# Mutating a minibinder against a Pedobacter phosphopantetheinyl transferase

The target, a 4-phosphopantetheinyl transferase family protein from Pedobacter: MLGNDIVDLDKANTESDWKRKGYLDKLFSSQEQQEILNSSNPERMVWLFWSIKEAAYKIVNRETQERFYSPRKFNVTSIGNNGIVTFEGKTFYTKSEIKDNLIHTIAAAKAESLNHIQTSFLTNTSDYLSHFNSKSEHYTLEKDANGIPNLVDKINGESHFASISHHGRYLAVVYGVSL

The starting minibinder, 94 residues long: SIKKLVKKIKGDIDEEKLEKIIYQLIYGFEEEVEKALKIVEKTFSKKRQKELFKELLDFMEENRNKKGDDGVDPIDFKYLTRYIAPLLGIDIPQ

Computed backbone of the complex, before any changes:
């Protein structure tokens, strides 16, 4: 089980007023808000915590086949390369890549799985699925009836977990064929 | 504006009540949205509920990334599309 979230920070800063009254309360616990506001870069921390929660949500969405929006029920307790987030007594493990204009967070149900998750960065266009599939000799990226992605082996039909995230200029596909 | 949206879809509910419901659907927390959705379900037929949600989605798309009182933040848009749309049986892109 895996998930991801990508954030274009330039796009996020033009689309969102994270300082709006009630914004942080809608998304974050009091403890998470203190960590955000006490950091050297609160705006980047908002999107880092957001990306961790969204990456873990995709695992829960796949497990339950339910769409929901409960960001405060995802509790971020550690960030960075050894990130930890909890939801309803379950623990998820995250790794975040942080650059000047980009945050990309991957999530897994097992800590050891993080090192086996592969990432493909693509241009964020409407034909990204066809583009990915045209470049892959062995796999087809598909979505099920609920819009949940899988990577299917063209030869043996074996299905592997995949996750897709896009924002602004960026699109990322993550998958674990060796999991 | 939200008041213009209310006039488009009011049906048999008074405009002030409908304005509160729409505000809660756009900006509310989970509990507020659940209460608003129950009132919508009670007030409107399934057909009218789909029409209401379509108009609400159009309003939110028109006001995406705008700052100010009528602005719609990406987090508010995600809540609407991820939480509300499936409850009404409306097909949405991921």
């Amino acid at each position: 089980m895996l998930g991801n979230d990508i954030v274009d920070l330039d796009k996020a800063n033009t689309e969102s007023d994270w300082k709006r009254k009630g914004y942080l309360d809608k998304l974050f616990s009091s403890q998470e808000q203190q960590e955000i506001l006490n950091s050297s870069n609160p705006e980047r921390m908002v999107w880092l915590f957001w990306s961790i929660k969204e990456a873990a949500y995709k695992i829960v969405n796949r497990e339950t086949q339910e769409r929901f929006y409960s960001p405060r029920k995802f509790n971020v307790t550690s960030i960075g390369n050894n990130g930890i987030v909890t939801f309803e007594g379950k623990t998820f493990y995250t790794k975040s890549e942080i650059k000047d204009n980009l945050i990309h967070t991957i999530a897994a149900a097992k800590a050891e799985s993080l090192n086996h998750i592969q990432t493909s960065f693509l241009t964020n266009t409407s034909d990204y699925l066809s583009h990915f599939n045209s470049k892959s000799e062995h796999y087809t990226l598909e979505k099920d009836a609920n819009g949940i992605p899988n990577l299917v082996d063209k030869i043996n039909g074996e299905s592997h977990f995949a996750s897709i995230s896009h924002h602004g200029r960026y699109l990322a596909v993550v998958y674990g064929v060796s999991l | 504006s939200i008041k213009k949206l209310v006039k488009k879809i009011k049906g048999d509910i008074d405009e002030e009540k409908l304005e509160k419901i729409i505000y809660q659907l756009i900006y509310g927390f989970e509990e507020e949205v659940e209460k608003a959705l129950k009132i919508v379900e009670k007030t409107f037929s399934k057909k009218r509920q789909k029409e209401l949600f379509k108009e609400l989605l159009d309003f939110m798309e028109e006001n995406r990334n705008k700052k100010g009182d009528d602005g719609v933040d990406p987090i508010d848009f995600k809540y609407l599309t991820r939480y509300i749309a499936p409850l009404l049986g409306i097909d949405i892109p991921q």

The site mixes charged and hydrophobic surfaces. From binder helix 5, I75 meets target Y23, L27 and W50, D76 pairs with target R20 and K26, and K78 and R82 pair with target E54. This helix also lies against the target loop carrying R67, F68 and Y69.

Every structure and outcome here is computed, not measured. Each mutant is made from, and compared with, the best binder so far, called the reference.

## D76E and R82E

D76 forms salt bridges with target R20 and K26; R82 bridges to target E54 and touches Y57, R67 and F68. Is this mutant predicted to be the better binder?

Prediction: No, worse. It has no reliable placement. An acid facing target E54 may be repelled, though either mutation could contribute.

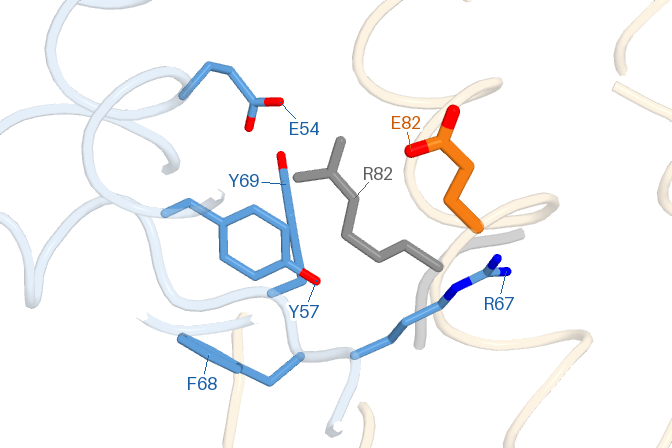
R82E near target E54, Y57, R67 and F68, with the old side chain gray, the new one orange and target residues blue. Only one of the repeated predictions is pictured each time, with dashes for its possible hydrogen bonds; the discussion ignores those that don't recur across predictions.

## F29D

F29, in a binder loop, rests against target D25 and K26. Is the mutant expected to bind more tightly or more loosely than the reference?

Prediction: More tightly. D29 forms a salt bridge with target R72, suggesting that an acid suits this charged patch better than a ring. Although binder R82 loses its bridge to target E54, this mutant becomes the reference.

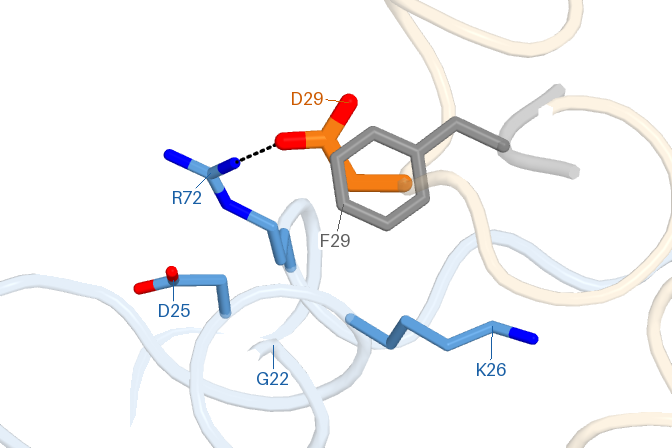
F29D beside target D25, K26 and R72.

## K78A and Y79R

K78 pairs with target E54 and touches W50 and Y69; Y79 touches target K26 and Y69. Do these mutations leave the modelled target held more firmly?

Prediction: No, far less firmly. No dependable pose emerges. Removing the lysine's contacts and putting a positive charge near target K26 could both hurt.

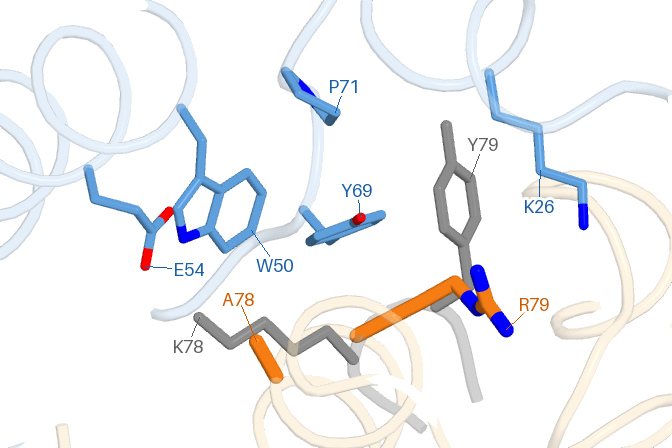
K78A and Y79R among target K26, W50, E54 and Y69.

## D76E

Only the acid facing target R20 and K26 changes, growing by one carbon. Is this predicted to make a better binder?

Prediction: No, a worse one. E76 keeps the salt bridges, and binder R82 even regains target E54. The contacts do not explain the decline.

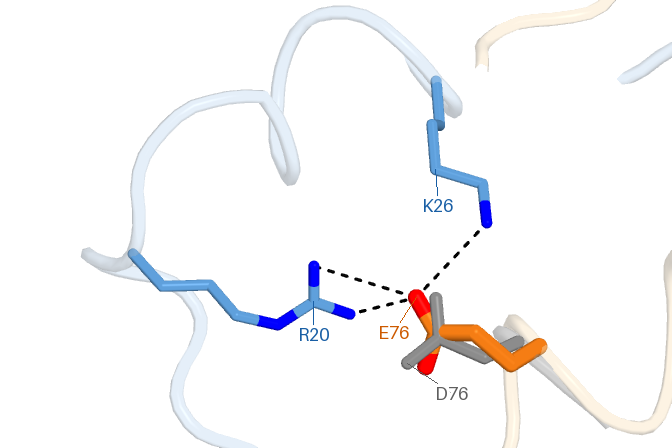
D76E facing target R20 and K26.

## Y79F

Y79 lies against target K26 and Y69 and hydrogen-bonds to the K26 backbone. Without its hydroxyl, should we expect tighter or looser binding?

Prediction: Neither; it roughly matches the reference. F79 loses the hydrogen bond but keeps both neighbours and adds target P71. The hydroxyl seems dispensable, but the mutation is not kept.

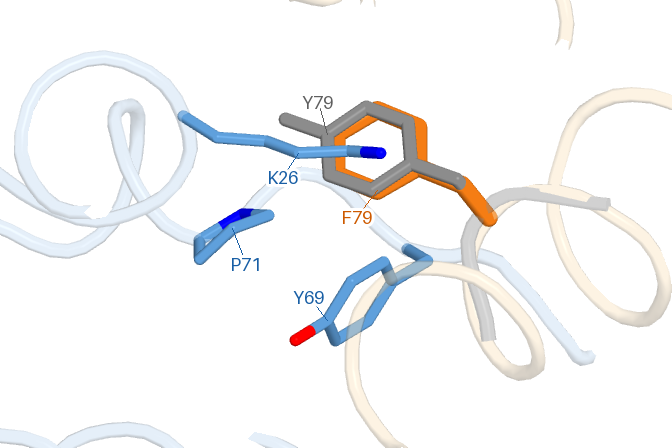
Y79F beside target K26, Y69 and P71.

## R64K and Y79L

Loop residue R64 has no lasting target contact, while Y79 sets its ring against target K26 and Y69. Is the predicted grip any firmer?

Prediction: Yes, firmer. L79 touches target W50, Y69 and P71, and binder G28 and E30 gain contacts with Y69, though D29 loses its salt bridge. K64 stays unengaged. Leucine may fit this hydrophobic patch better, but neither mutation is tested alone. Both enter the reference.

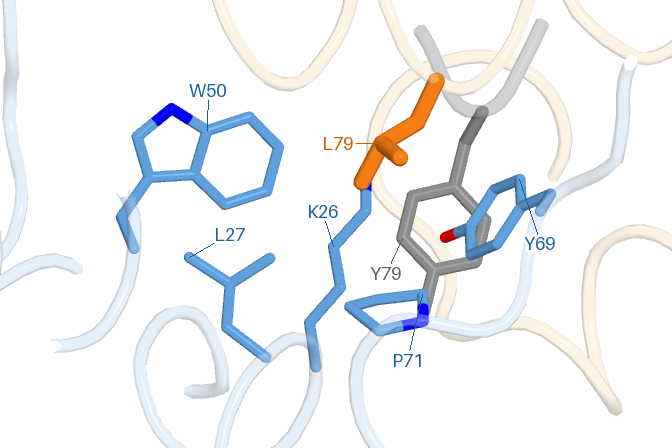
Y79L among target W50, Y69 and P71.

## V33A and D76E

V33, in helix 3, touches target Y69; D76 still pairs with target R20 and K26. Is this mutant predicted to bind better?

Prediction: No, worse. A33 loses steady contact, and E76 keeps target R20 but trades K26 for Y23. This fits the earlier cost of D76E and leaves the effect of V33A open.

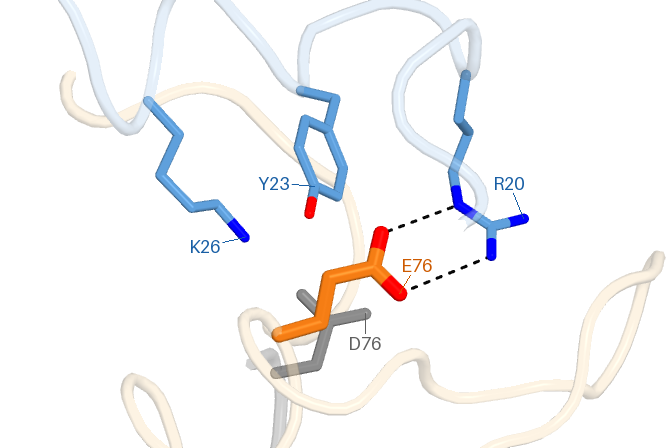
D76E near target R20, Y23 and K26.

## E30Y

E30, also in helix 3, touches target Y69 and hydrogen-bonds to S70. Does tyrosine tighten or loosen the modelled binding?

Prediction: It loosens it. Y30 meets target S70 and R72 without the hydrogen bond, and the binder shifts, bringing its D29 near target D25. The ring's bulk and the resulting repulsion are plausible causes.

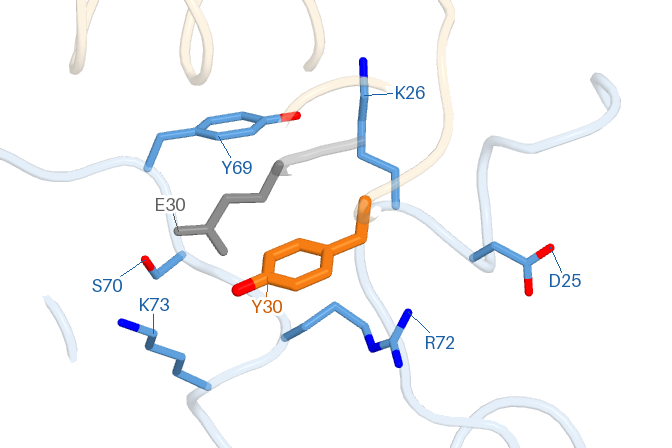
E30Y near target D25, Y69, S70 and R72.

## I75V and D76A

I75 nestles against target L27, W47 and W50, while D76 engages target R20 and K26. Would you expect smaller side chains to hold the target more firmly?

Prediction: No, much less firmly. The mutant cannot be placed with confidence, perhaps because it gives up hydrophobic contact and salt bridges together.

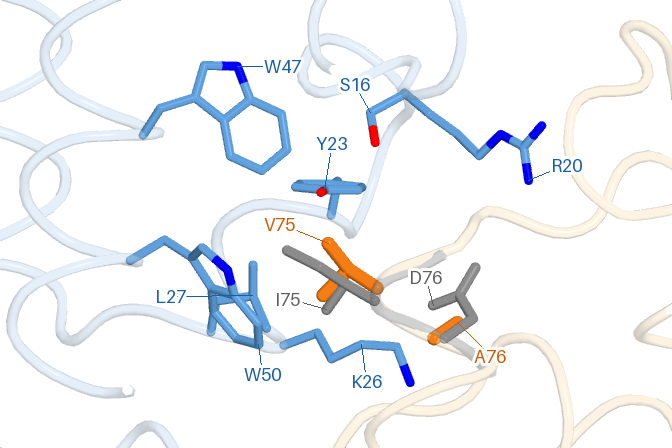
I75V and D76A among target R20, K26, L27, W47 and W50.

## R82K

In the current reference, R82 bridges to target E54 and lies along Y57, R67 and F68. Is lysine predicted to do better?

Prediction: No, far worse. K82 keeps target E54 and Y57 but loses R67 and F68. Charge alone appears insufficient; arginine's reach and flat guanidinium group probably matter.

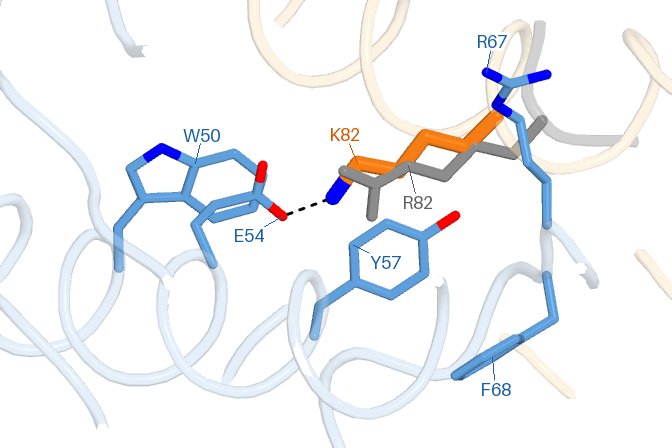
R82K beside target E54, Y57, R67 and F68.

## D29F and I75T

D29 now only grazes target K26 and Y69; I75 contacts target L27, W47 and W50. Is the computed binding tighter or looser?

Prediction: Looser. F29 returns to target D25 and K26, while T75 keeps isoleucine's neighbours and hydrogen-bonds to target Y23. Undoing the favorable F29D may be the cost, although the pair does not isolate it.

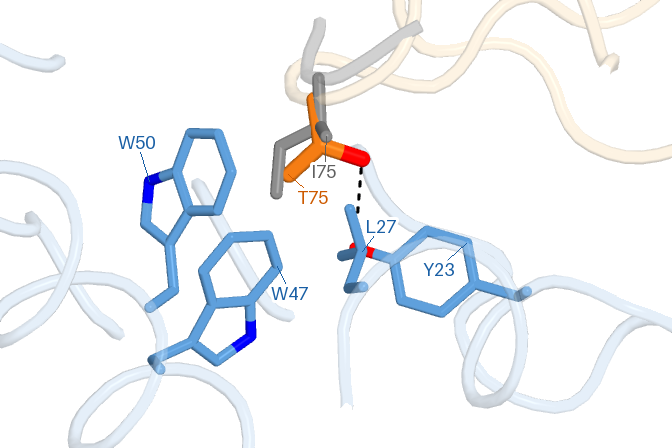
I75T among target Y23, L27, W47 and W50.

## I26M and Y83I

I26, in helix 2, makes a backbone hydrogen bond to target K26; Y83, in helix 5, leans on target Y69. Is the target predicted to be held more firmly?

Prediction: No, far less firmly. No trustworthy pose results. Losing the aromatic contact or disturbing the binder's own packing might be responsible.

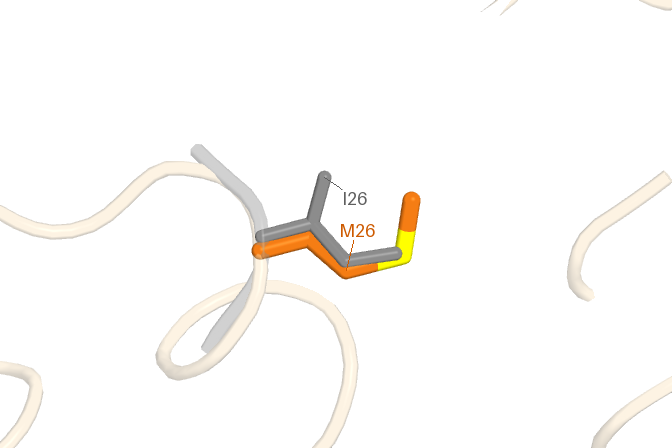
I26M, with the mutant laid onto the reference's pose and no target residue close enough to draw.

## E30S and R82V

E30 contacts target Y69 and S70; R82 spans target E54, Y57, R67 and F68. Is this a better predicted binder?

Prediction: No, a much worse one. The binder shifts, S30 retains only target Y69, and V82 merely brushes target R67. Given R82K, losing arginine is a likely contributor.

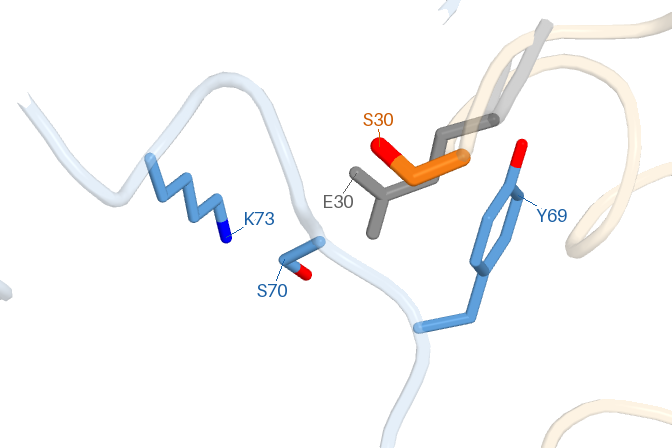
E30S near target Y69, S70 and K73.

## D73L and L79I

Loop residue D73 hydrogen-bonds to target S16, Y23 and the D17 backbone; L79 touches target W50, Y69 and P71. Should we expect a tighter or looser complex?

Prediction: Far looser. No convincing arrangement is found. Leucine's side chain cannot replace those hydrogen bonds, and isoleucine's different branching may add to the cost.

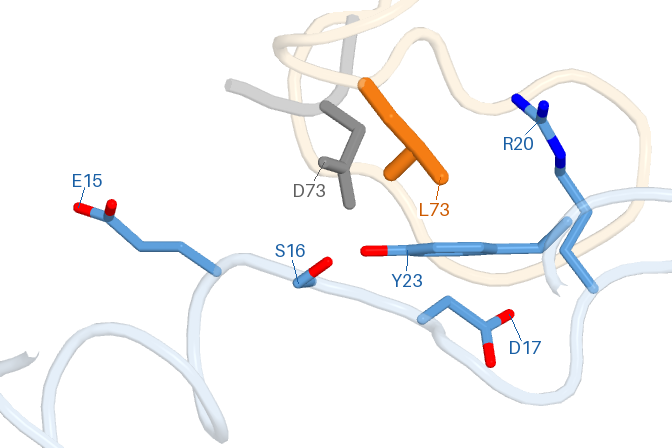
D73L beside target S16, D17, R20 and Y23.

## Y27W and L79I

Y27, in helix 2, rests on target R20, and L79 on target W50, Y69 and P71. Does this pair strengthen the modelled hold?

Prediction: No, it weakens it greatly. W27 only skims target R20 and K26, while I79 keeps Y69 but exchanges W50 and P71 for K26. Both L79I mutants fare badly, hinting that shape matters here, though each carries another mutation.

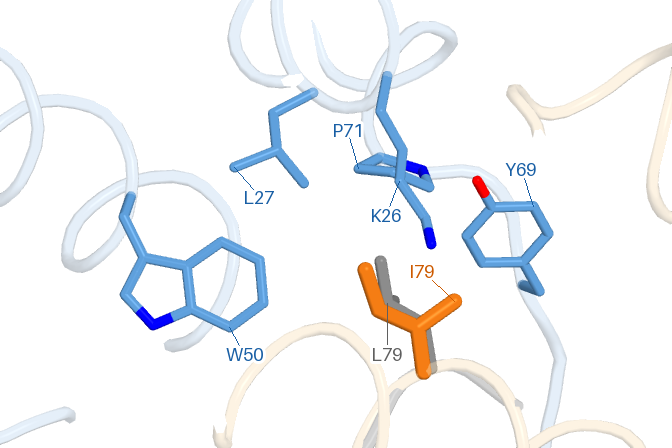
L79I among target K26, W50, Y69 and P71.

## D91Q and I92M

In the binder's tail, D91 hardly reaches target A145 and N146, and I92 makes a backbone hydrogen bond to target R67. Is the mutant predicted to be better?

Prediction: No, comparable. Q91 remains peripheral, and M92 keeps the backbone bond while adding contact with R67. These side chains seem to matter little, and the reference stands.

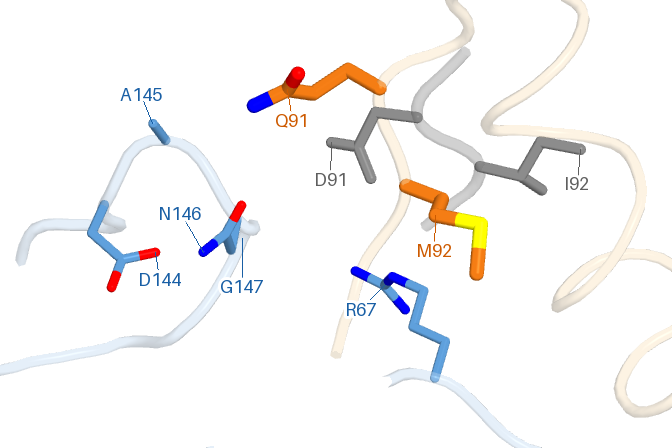
D91Q and I92M near target R67, D144, A145 and N146.

## V33A and I75T

V33 touches target Y69, and I75 sits against target L27, W47 and W50. Is predicted binding tighter or looser than the reference's?

Prediction: Tighter. A33 loses steady contact, but T75 preserves the packing and adds a hydrogen bond to target Y23 and a backbone one to Y69. Binder D29 regains target R72. Threonine plausibly suits a hydrophobic pocket with a polar rim, yet each mutation also appears in a losing pair, so neither earns sole credit. Both are kept.

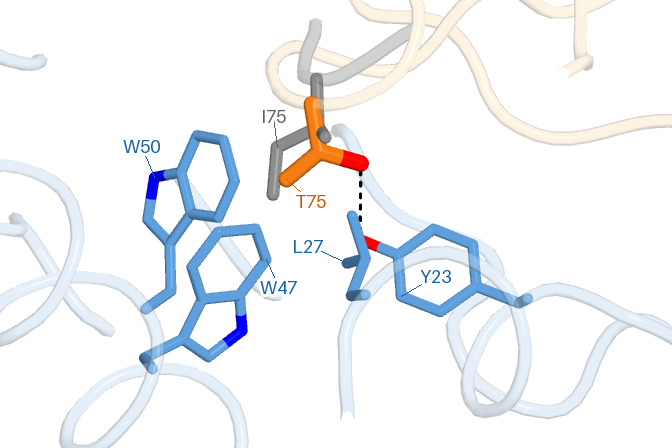
I75T surrounded by target Y23, L27, W47 and W50.

## What the predictions favor

The best design carries F29D, V33A, R64K, I75T and Y79L. Its modelled interface is confident, and it is predicted to bind far better than the start.

Its sequence: SIKKLVKKIKGDIDEEKLEKIIYQLIYGDEEEAEKALKIVEKTFSKKRQKELFKELLDFMEENKNKKGDDGVDPTDFKLLTRYIAPLLGIDIPQ

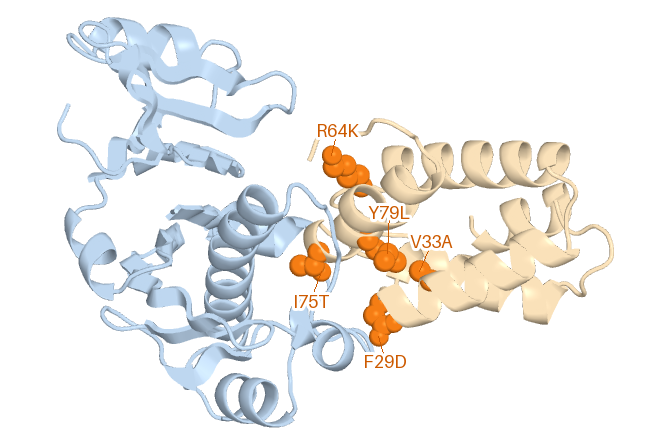
The whole final complex, with the target pale blue, the binder pale orange and side chains that differ from the start as orange spheres.

The predictions favor an interface carried by binder helix 5, with arginine at 82 against target E54, Y57 and F68, and aspartate at 76 for target R20 and K26. Even the conservative R82K and D76E are costly. Outside that helix, aspartate beats phenylalanine at 29, near target R72, and glutamate beats tyrosine at 30.

Evidence from paired mutations is less certain. It favors hydrogen-bonding aspartate at binder position 73, threonine at 75 together with alanine at 33, lysine at 78 against target W50, and leucine at 79 against target Y69. It argues against arginine or isoleucine at 79, against shrinking 75 and 76 together, and against the pairs that replace binder Y27 or Y83.